The target is an Actinomycetes protein containing an MmyB-like transcription regulator ligand binding domain, and the sequence used here may cover just one domain. Its site is a largely acidic patch of helices and a short connecting loop.

Target sequence: MLRREPMLSSRVLVWQEMQGLSDEEVLTVIPSYHPIWRDADPEVIVFANTSAAHGNFRAWARITVLADHALRESGRATVDRQVLGWVFSRLGGEP

The binder is a nanobody (VHH), starting from this sequence: EVQLLESGGGLVQPGGSLRLSCAASGFTFKLYYMSWVRQAPGKGPEWVSGINWHGGEAYYADSVQGRFTISRDNSKNTLYLQMNSLRAEDTAVYYCARNTGAGPPRDGRGGNSYSRGQGTLVTVSS

Numbering runs sequentially along each chain, without an antibody scheme. The site includes the target's helical residues E24, L27, T28, P31, R38, P42, E43 and V46, and its loop residues D39, A40 and D41. All structures and outcomes here come from computed models of the complex, not from measurement. Each mutant is made from the best design so far, the incumbent, and compared with it.

What happens when the binder takes W53V and G101A together? In CDR2, W53 rests against target E24 and L27 and hydrogen-bonds to target T28, while G101 in CDR3 grazes target R38, D39, A40 and P42.

The mutant is predicted to bind worse, so the starting design stays. No reliable bound arrangement emerges, and the effects of the two changes cannot be separated.

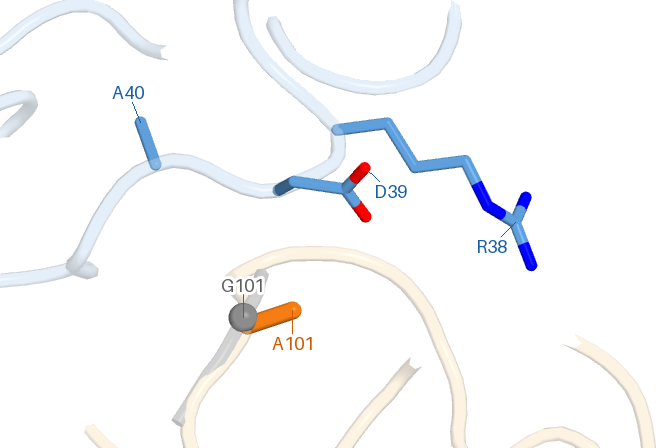
G101A is shown with target R38, D39 and A40, with the old residue in gray, the new one in orange and the target's residues in blue. Each close-up shows one of several predicted models, with close polar atoms joined by dashes; some don't hold up in repeat predictions, and the text doesn't count them.

What about W53P alone, which replaces the same tryptophan beside target E24, L27 and T28?

The modelled interface improves, and this mutant becomes the incumbent. Proline makes no lasting contact with the target, but binder A102 gains packing against target P42. The tryptophan's contacts appear dispensable, and a smaller, more rigid residue may let the binder settle more favorably.

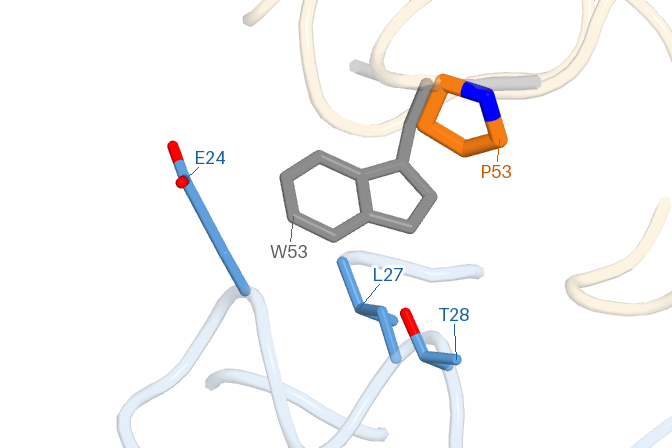
W53P is shown with target E24, L27 and T28.

How does G103L fare? This CDR3 glycine forms a backbone-to-backbone hydrogen bond with target R38.

Predicted affinity decreases sharply, and the binder can no longer be placed with confidence. A close approach between backbones may leave no room for leucine, or may require a conformation that glycine adopts more easily.

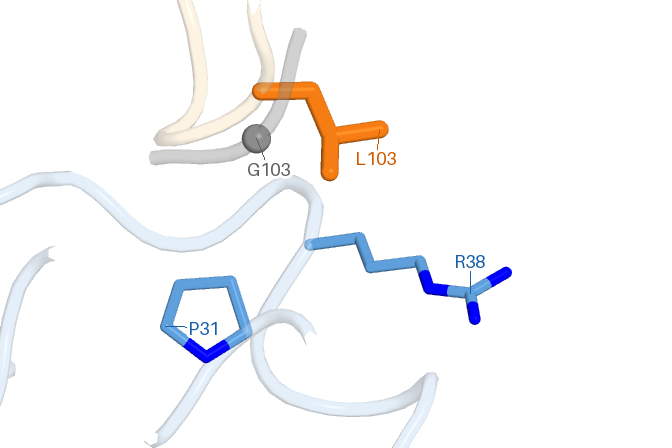
G103L appears alongside target P31 and R38.

What does R98E do at the base of CDR3, where the arginine only brushes target D41?

It is predicted to be severely damaging, and no dependable complex is obtained. Glutamate brings a negative charge toward an acidic surface, so repulsion is plausible, though the change could also disturb the support for CDR3.

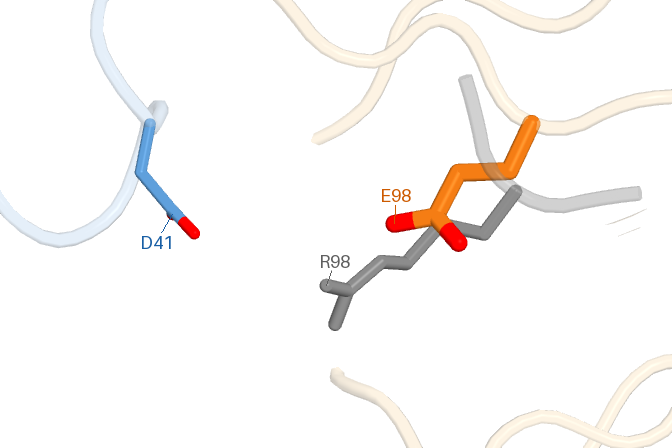
R98E is shown with target D41.

And if that arginine, with its faint contact to target D41, is changed by R98P?

This mutant is also predicted to bind far worse, with its position on the target uncertain. Proline adds no negative charge, but it restricts the backbone and removes a hydrogen-bond donor, which may distort the strand leading into CDR3.

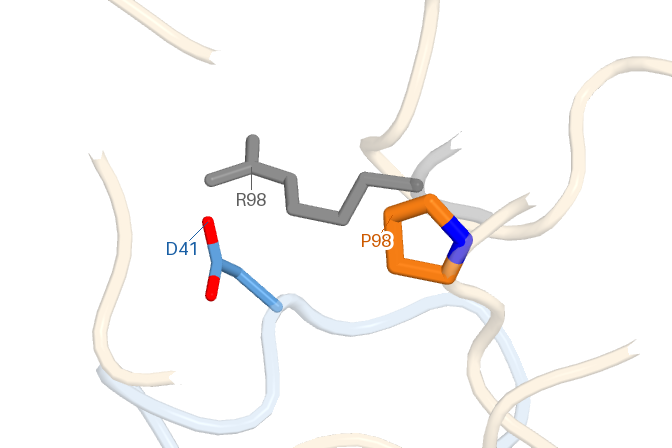
R98P is drawn together with target D41.

What is the effect of G101R, at the glycine that skims target R38, D39, A40 and P42?

The change is predicted to impair binding greatly, and it yields no trustworthy placement. Although arginine could in principle pair with target D39, the binder loop probably needs glycine's small size or flexibility here.

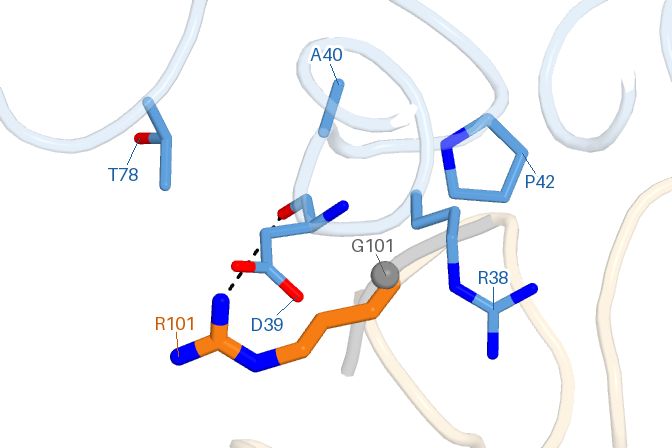
G101R is shown with target R38, D39, A40, P42 and T78.

How does the interface respond to A102F? This CDR3 alanine nestles against target P31 and P42, and its backbone hydrogen-bonds to the backbones of target R38 and A40.

The modelled interface deteriorates badly, leaving no clear binding mode. A methyl group seems to suit the space between the two prolines, whereas a phenyl ring would probably push the paired backbones apart.

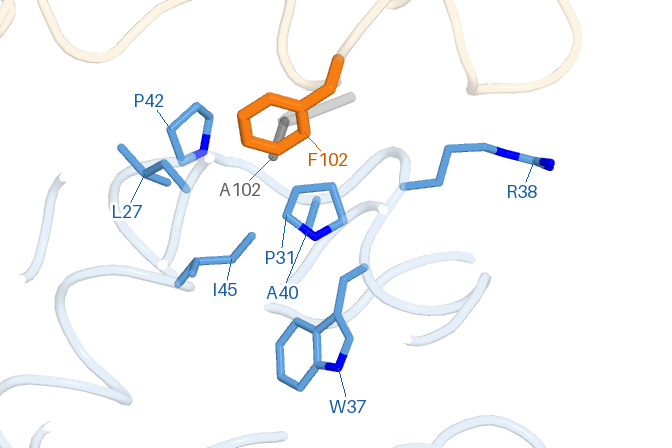
A102F appears with target residues including P31, R38, A40 and P42.

What follows from L31G in CDR1, where leucine lies against target L27, E43 and V46?

Predicted affinity decreases steeply, and the models offer no convincing complex. Glycine has no side chain to cover the hydrophobic surface of target L27 and V46, and it may also loosen CDR1.

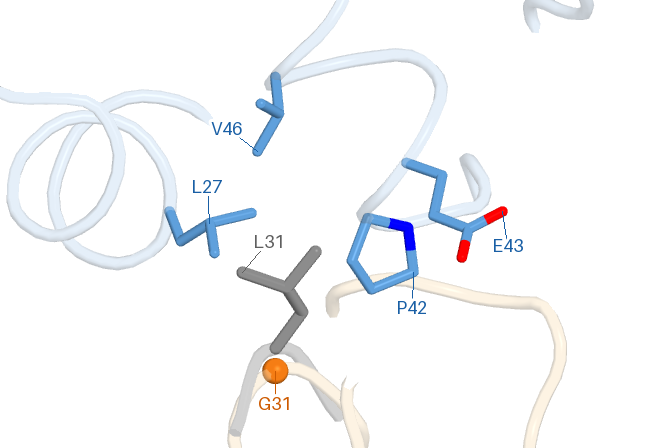
L31G is shown with target L27, P42, E43 and V46.

What does R98Y make of the position where arginine lightly meets target D41?

It is predicted to be tolerated, with essentially unchanged binding, so the incumbent keeps R98. Tyrosine has no consistent target contact, which suggests that neither the positive charge nor the touch on D41 is essential. Unlike glutamate and proline, it may support the loop base without adding a negative charge or restricting the backbone.

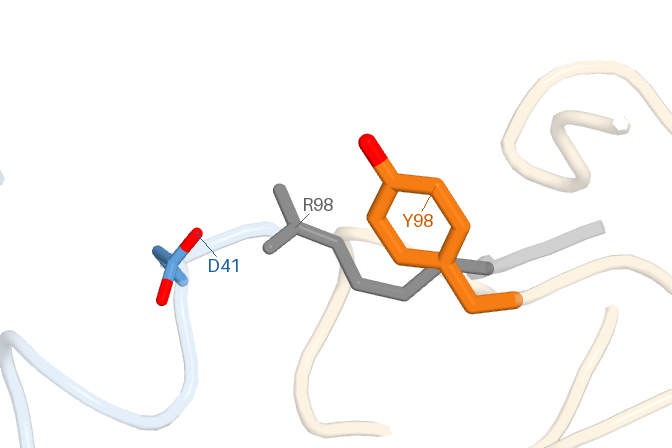
R98Y appears with target D41.

Does T100N matter, given that this CDR3 threonine has no persistent contact with the target?

The change is predicted to be advantageous and joins W53P in the incumbent. Asparagine makes only glancing contact with target A40, D41 and P42. Such light contacts do not clearly explain the gain, which might instead come from the shape of the loop.

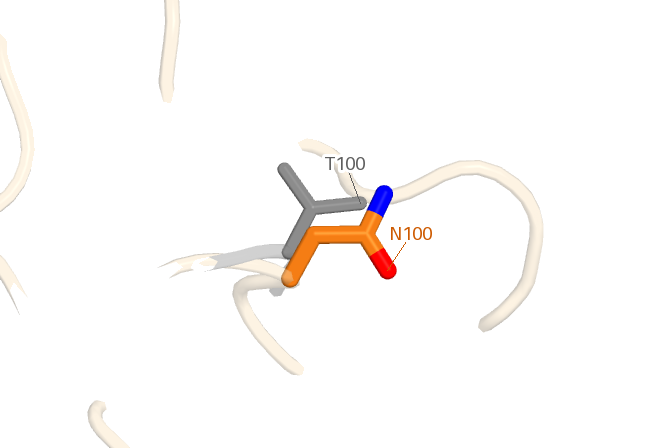
T100N is shown with no target residue close enough to be drawn.

What if A102G and G103A are made together? Binder A102 sits against target P31 and P42 and bonds to the backbones of R38 and A40, while binder G103 bonds to the backbone of R38.

The pair is predicted to be highly damaging, and no well-defined complex results. In effect, a methyl group moves one place along the loop. That could cost packing at 102, crowd 103, or both.

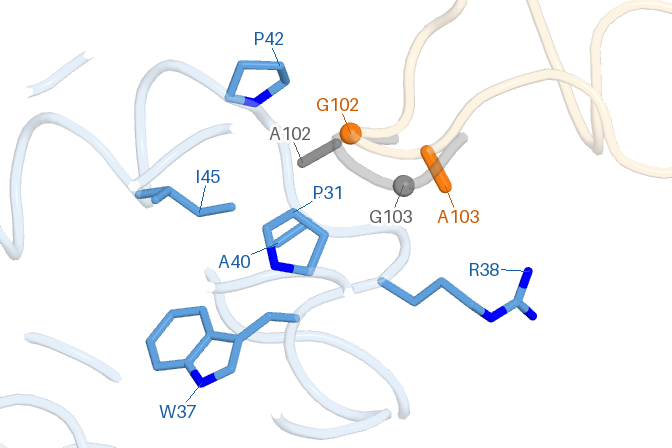
A102G and G103A are shown with target residues including P31, R38, A40 and P42.

How do L31Y and N112D fare as a pair? Binder L31 packs against target L27, E43 and V46, whereas N112 in CDR3 has no regular partner on the target.

This mutant is predicted to bind better, and both changes are carried forward. Y31 meets the same three target residues, perhaps covering them more fully with its ring. D112 lies near target D39, a pairing of like charges that would ordinarily be unfavorable. Neither change is tested alone, so neither can be given the credit.

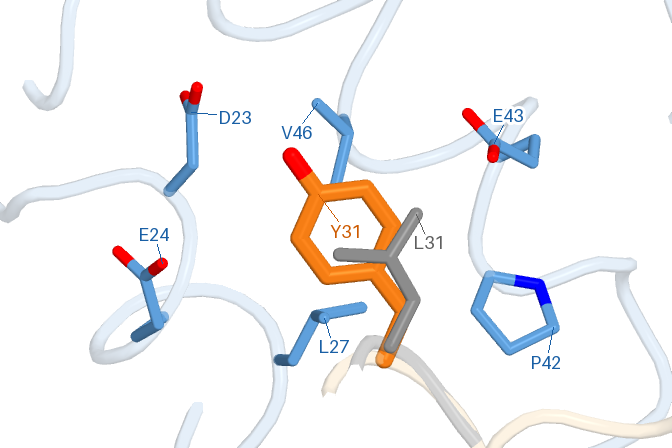
L31Y appears with target residues including L27, E43 and V46.

What comes of Y32N? This CDR1 tyrosine hydrogen-bonds to target D41 and lies across D41, P42 and E43.

The modelled interface deteriorates, and Y32 stays. Asparagine retains only a marginal contact with target P42. It can form hydrogen bonds, but is probably too short to reach D41 or replace the ring's broad packing.

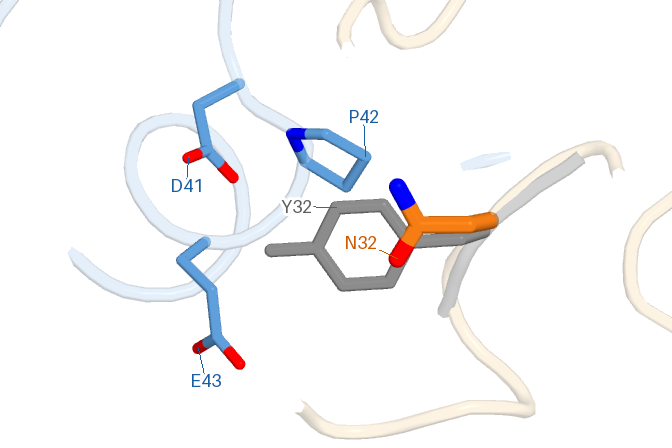
Y32N is shown with target D41, P42 and E43.

What happens with T28Q and N100Y? The binder's T28, in CDR1, hydrogen-bonds to target E43, and its N100 just reaches target A40, D41 and P42.

Together they are predicted to impair binding severely, and the bound position becomes uncertain. The longer glutamine might lose the hydrogen-bond geometry, or tyrosine might crowd the target loop, but this mutant cannot distinguish the two.

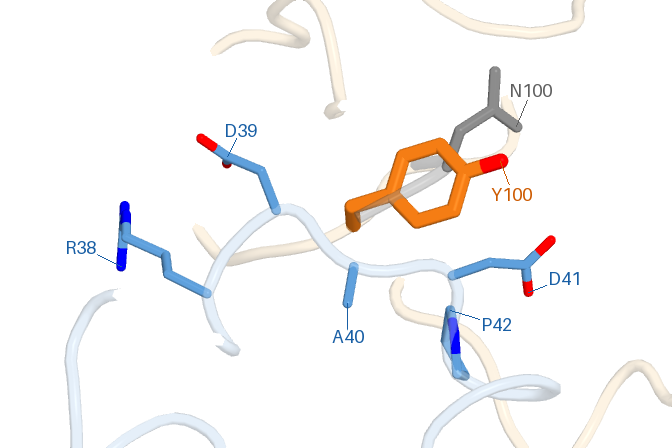
N100Y is shown with the mutant laid onto the earlier design's pose, alongside target R38, D39, A40, D41 and P42.

What is the result of combining G101K and R106Y in CDR3? Binder G101 lightly contacts target R38, D39, A40 and P42. Binder R106 forms a salt bridge with target D39 and leans against target R38 despite their like charges.

Predicted affinity decreases greatly. K101 packs against D39 and forms its own salt bridge there, but Y106 has no stable hold on the target, and binder Y32 loses its packing on target D41. The new salt bridge apparently cannot make up for the loss of the glycine, the arginine or both.

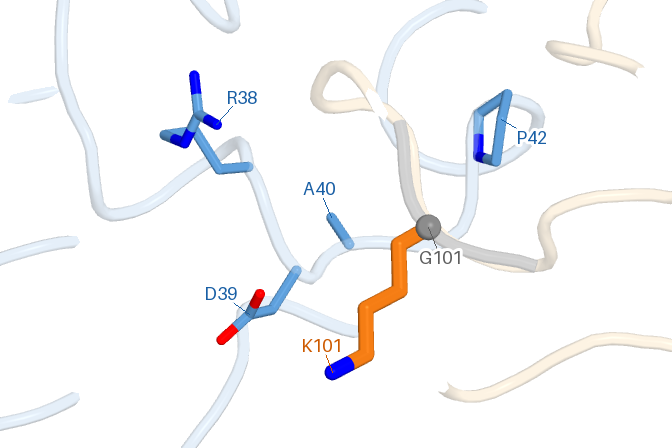
G101K is shown with the old binder laid onto the new pose, alongside target R38, D39, A40 and P42.

How does H54T with G101Y compare? In CDR2, H54 only brushes target T28, while G101 skims target R38, D39, A40 and P42.

The mutant is predicted to bind far worse and is set aside. T54 grazes target E24 and T28, and Y101 packs against target D39. Elsewhere, binder T28 loses its hydrogen bond to target E43, binder Y32 its packing on target D41, and binder A102 its packing on target P31. A bulky residue at 101 may shift the binder, in keeping with the other mutants there, although H54T could contribute.

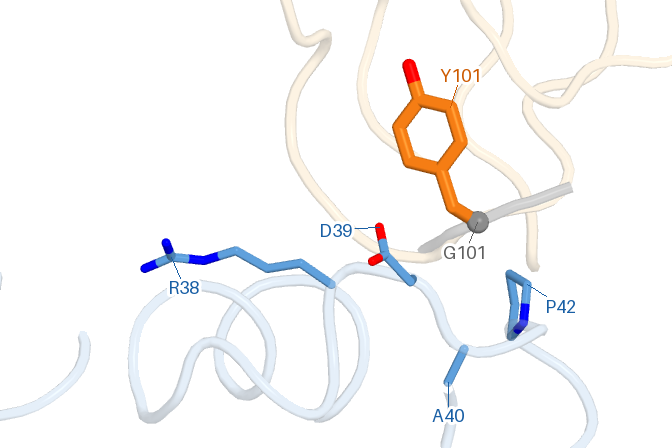
G101Y appears with target R38, D39, A40 and P42.

Which design is best overall? It carries L31Y, W53P, T100N and N112D, has a confidently modelled interface, and is predicted to bind far better than the starting nanobody.

Final sequence: EVQLLESGGGLVQPGGSLRLSCAASGFTFKYYYMSWVRQAPGKGPEWVSGINPHGGEAYYADSVQGRFTISRDNSKNTLYLQMNSLRAEDTAVYYCARNNGAGPPRDGRGGDSYSRGQGTLVTVSS

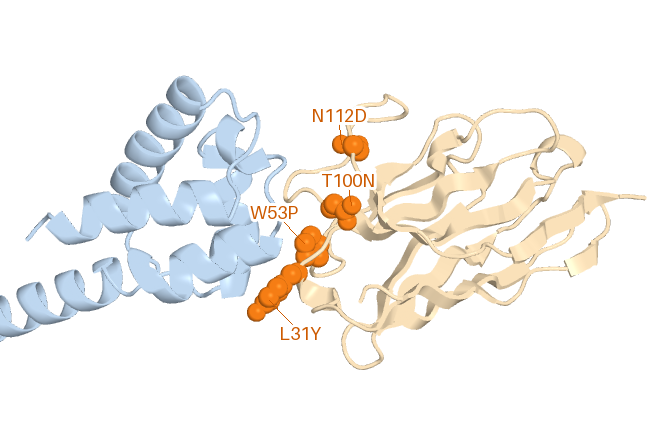
The whole final complex is shown with the target in pale blue, the binder in pale orange and the side chains that differ from the start as orange spheres.

What does this target want from a binder? The predictions favor a compact CDR3 stretch of G101, A102 and G103. The latter two bond to the target backbone, and the alanine's methyl group fits against target P31 and P42. Nearby, the backbone of binder P104 hydrogen-bonds to target R38, and binder R106 supplies a positive partner for target D39.

In CDR1, the models favor a large packing side chain at 31 over target L27 and V46, and tyrosine at 32 across target D41, P42 and E43. Binder T28 adds a hydrogen bond to target E43 and binder K30 a salt bridge to target E24, though neither is tested alone. Proline at 53 and asparagine at 100 are preferred despite having little direct contact.

The predictions argue against enlarging binder residues 101 to 103, even to offer a complementary charge, and against cutting back the side chains at 31 or 32. At 98, they accept arginine or tyrosine and disfavor glutamate or proline.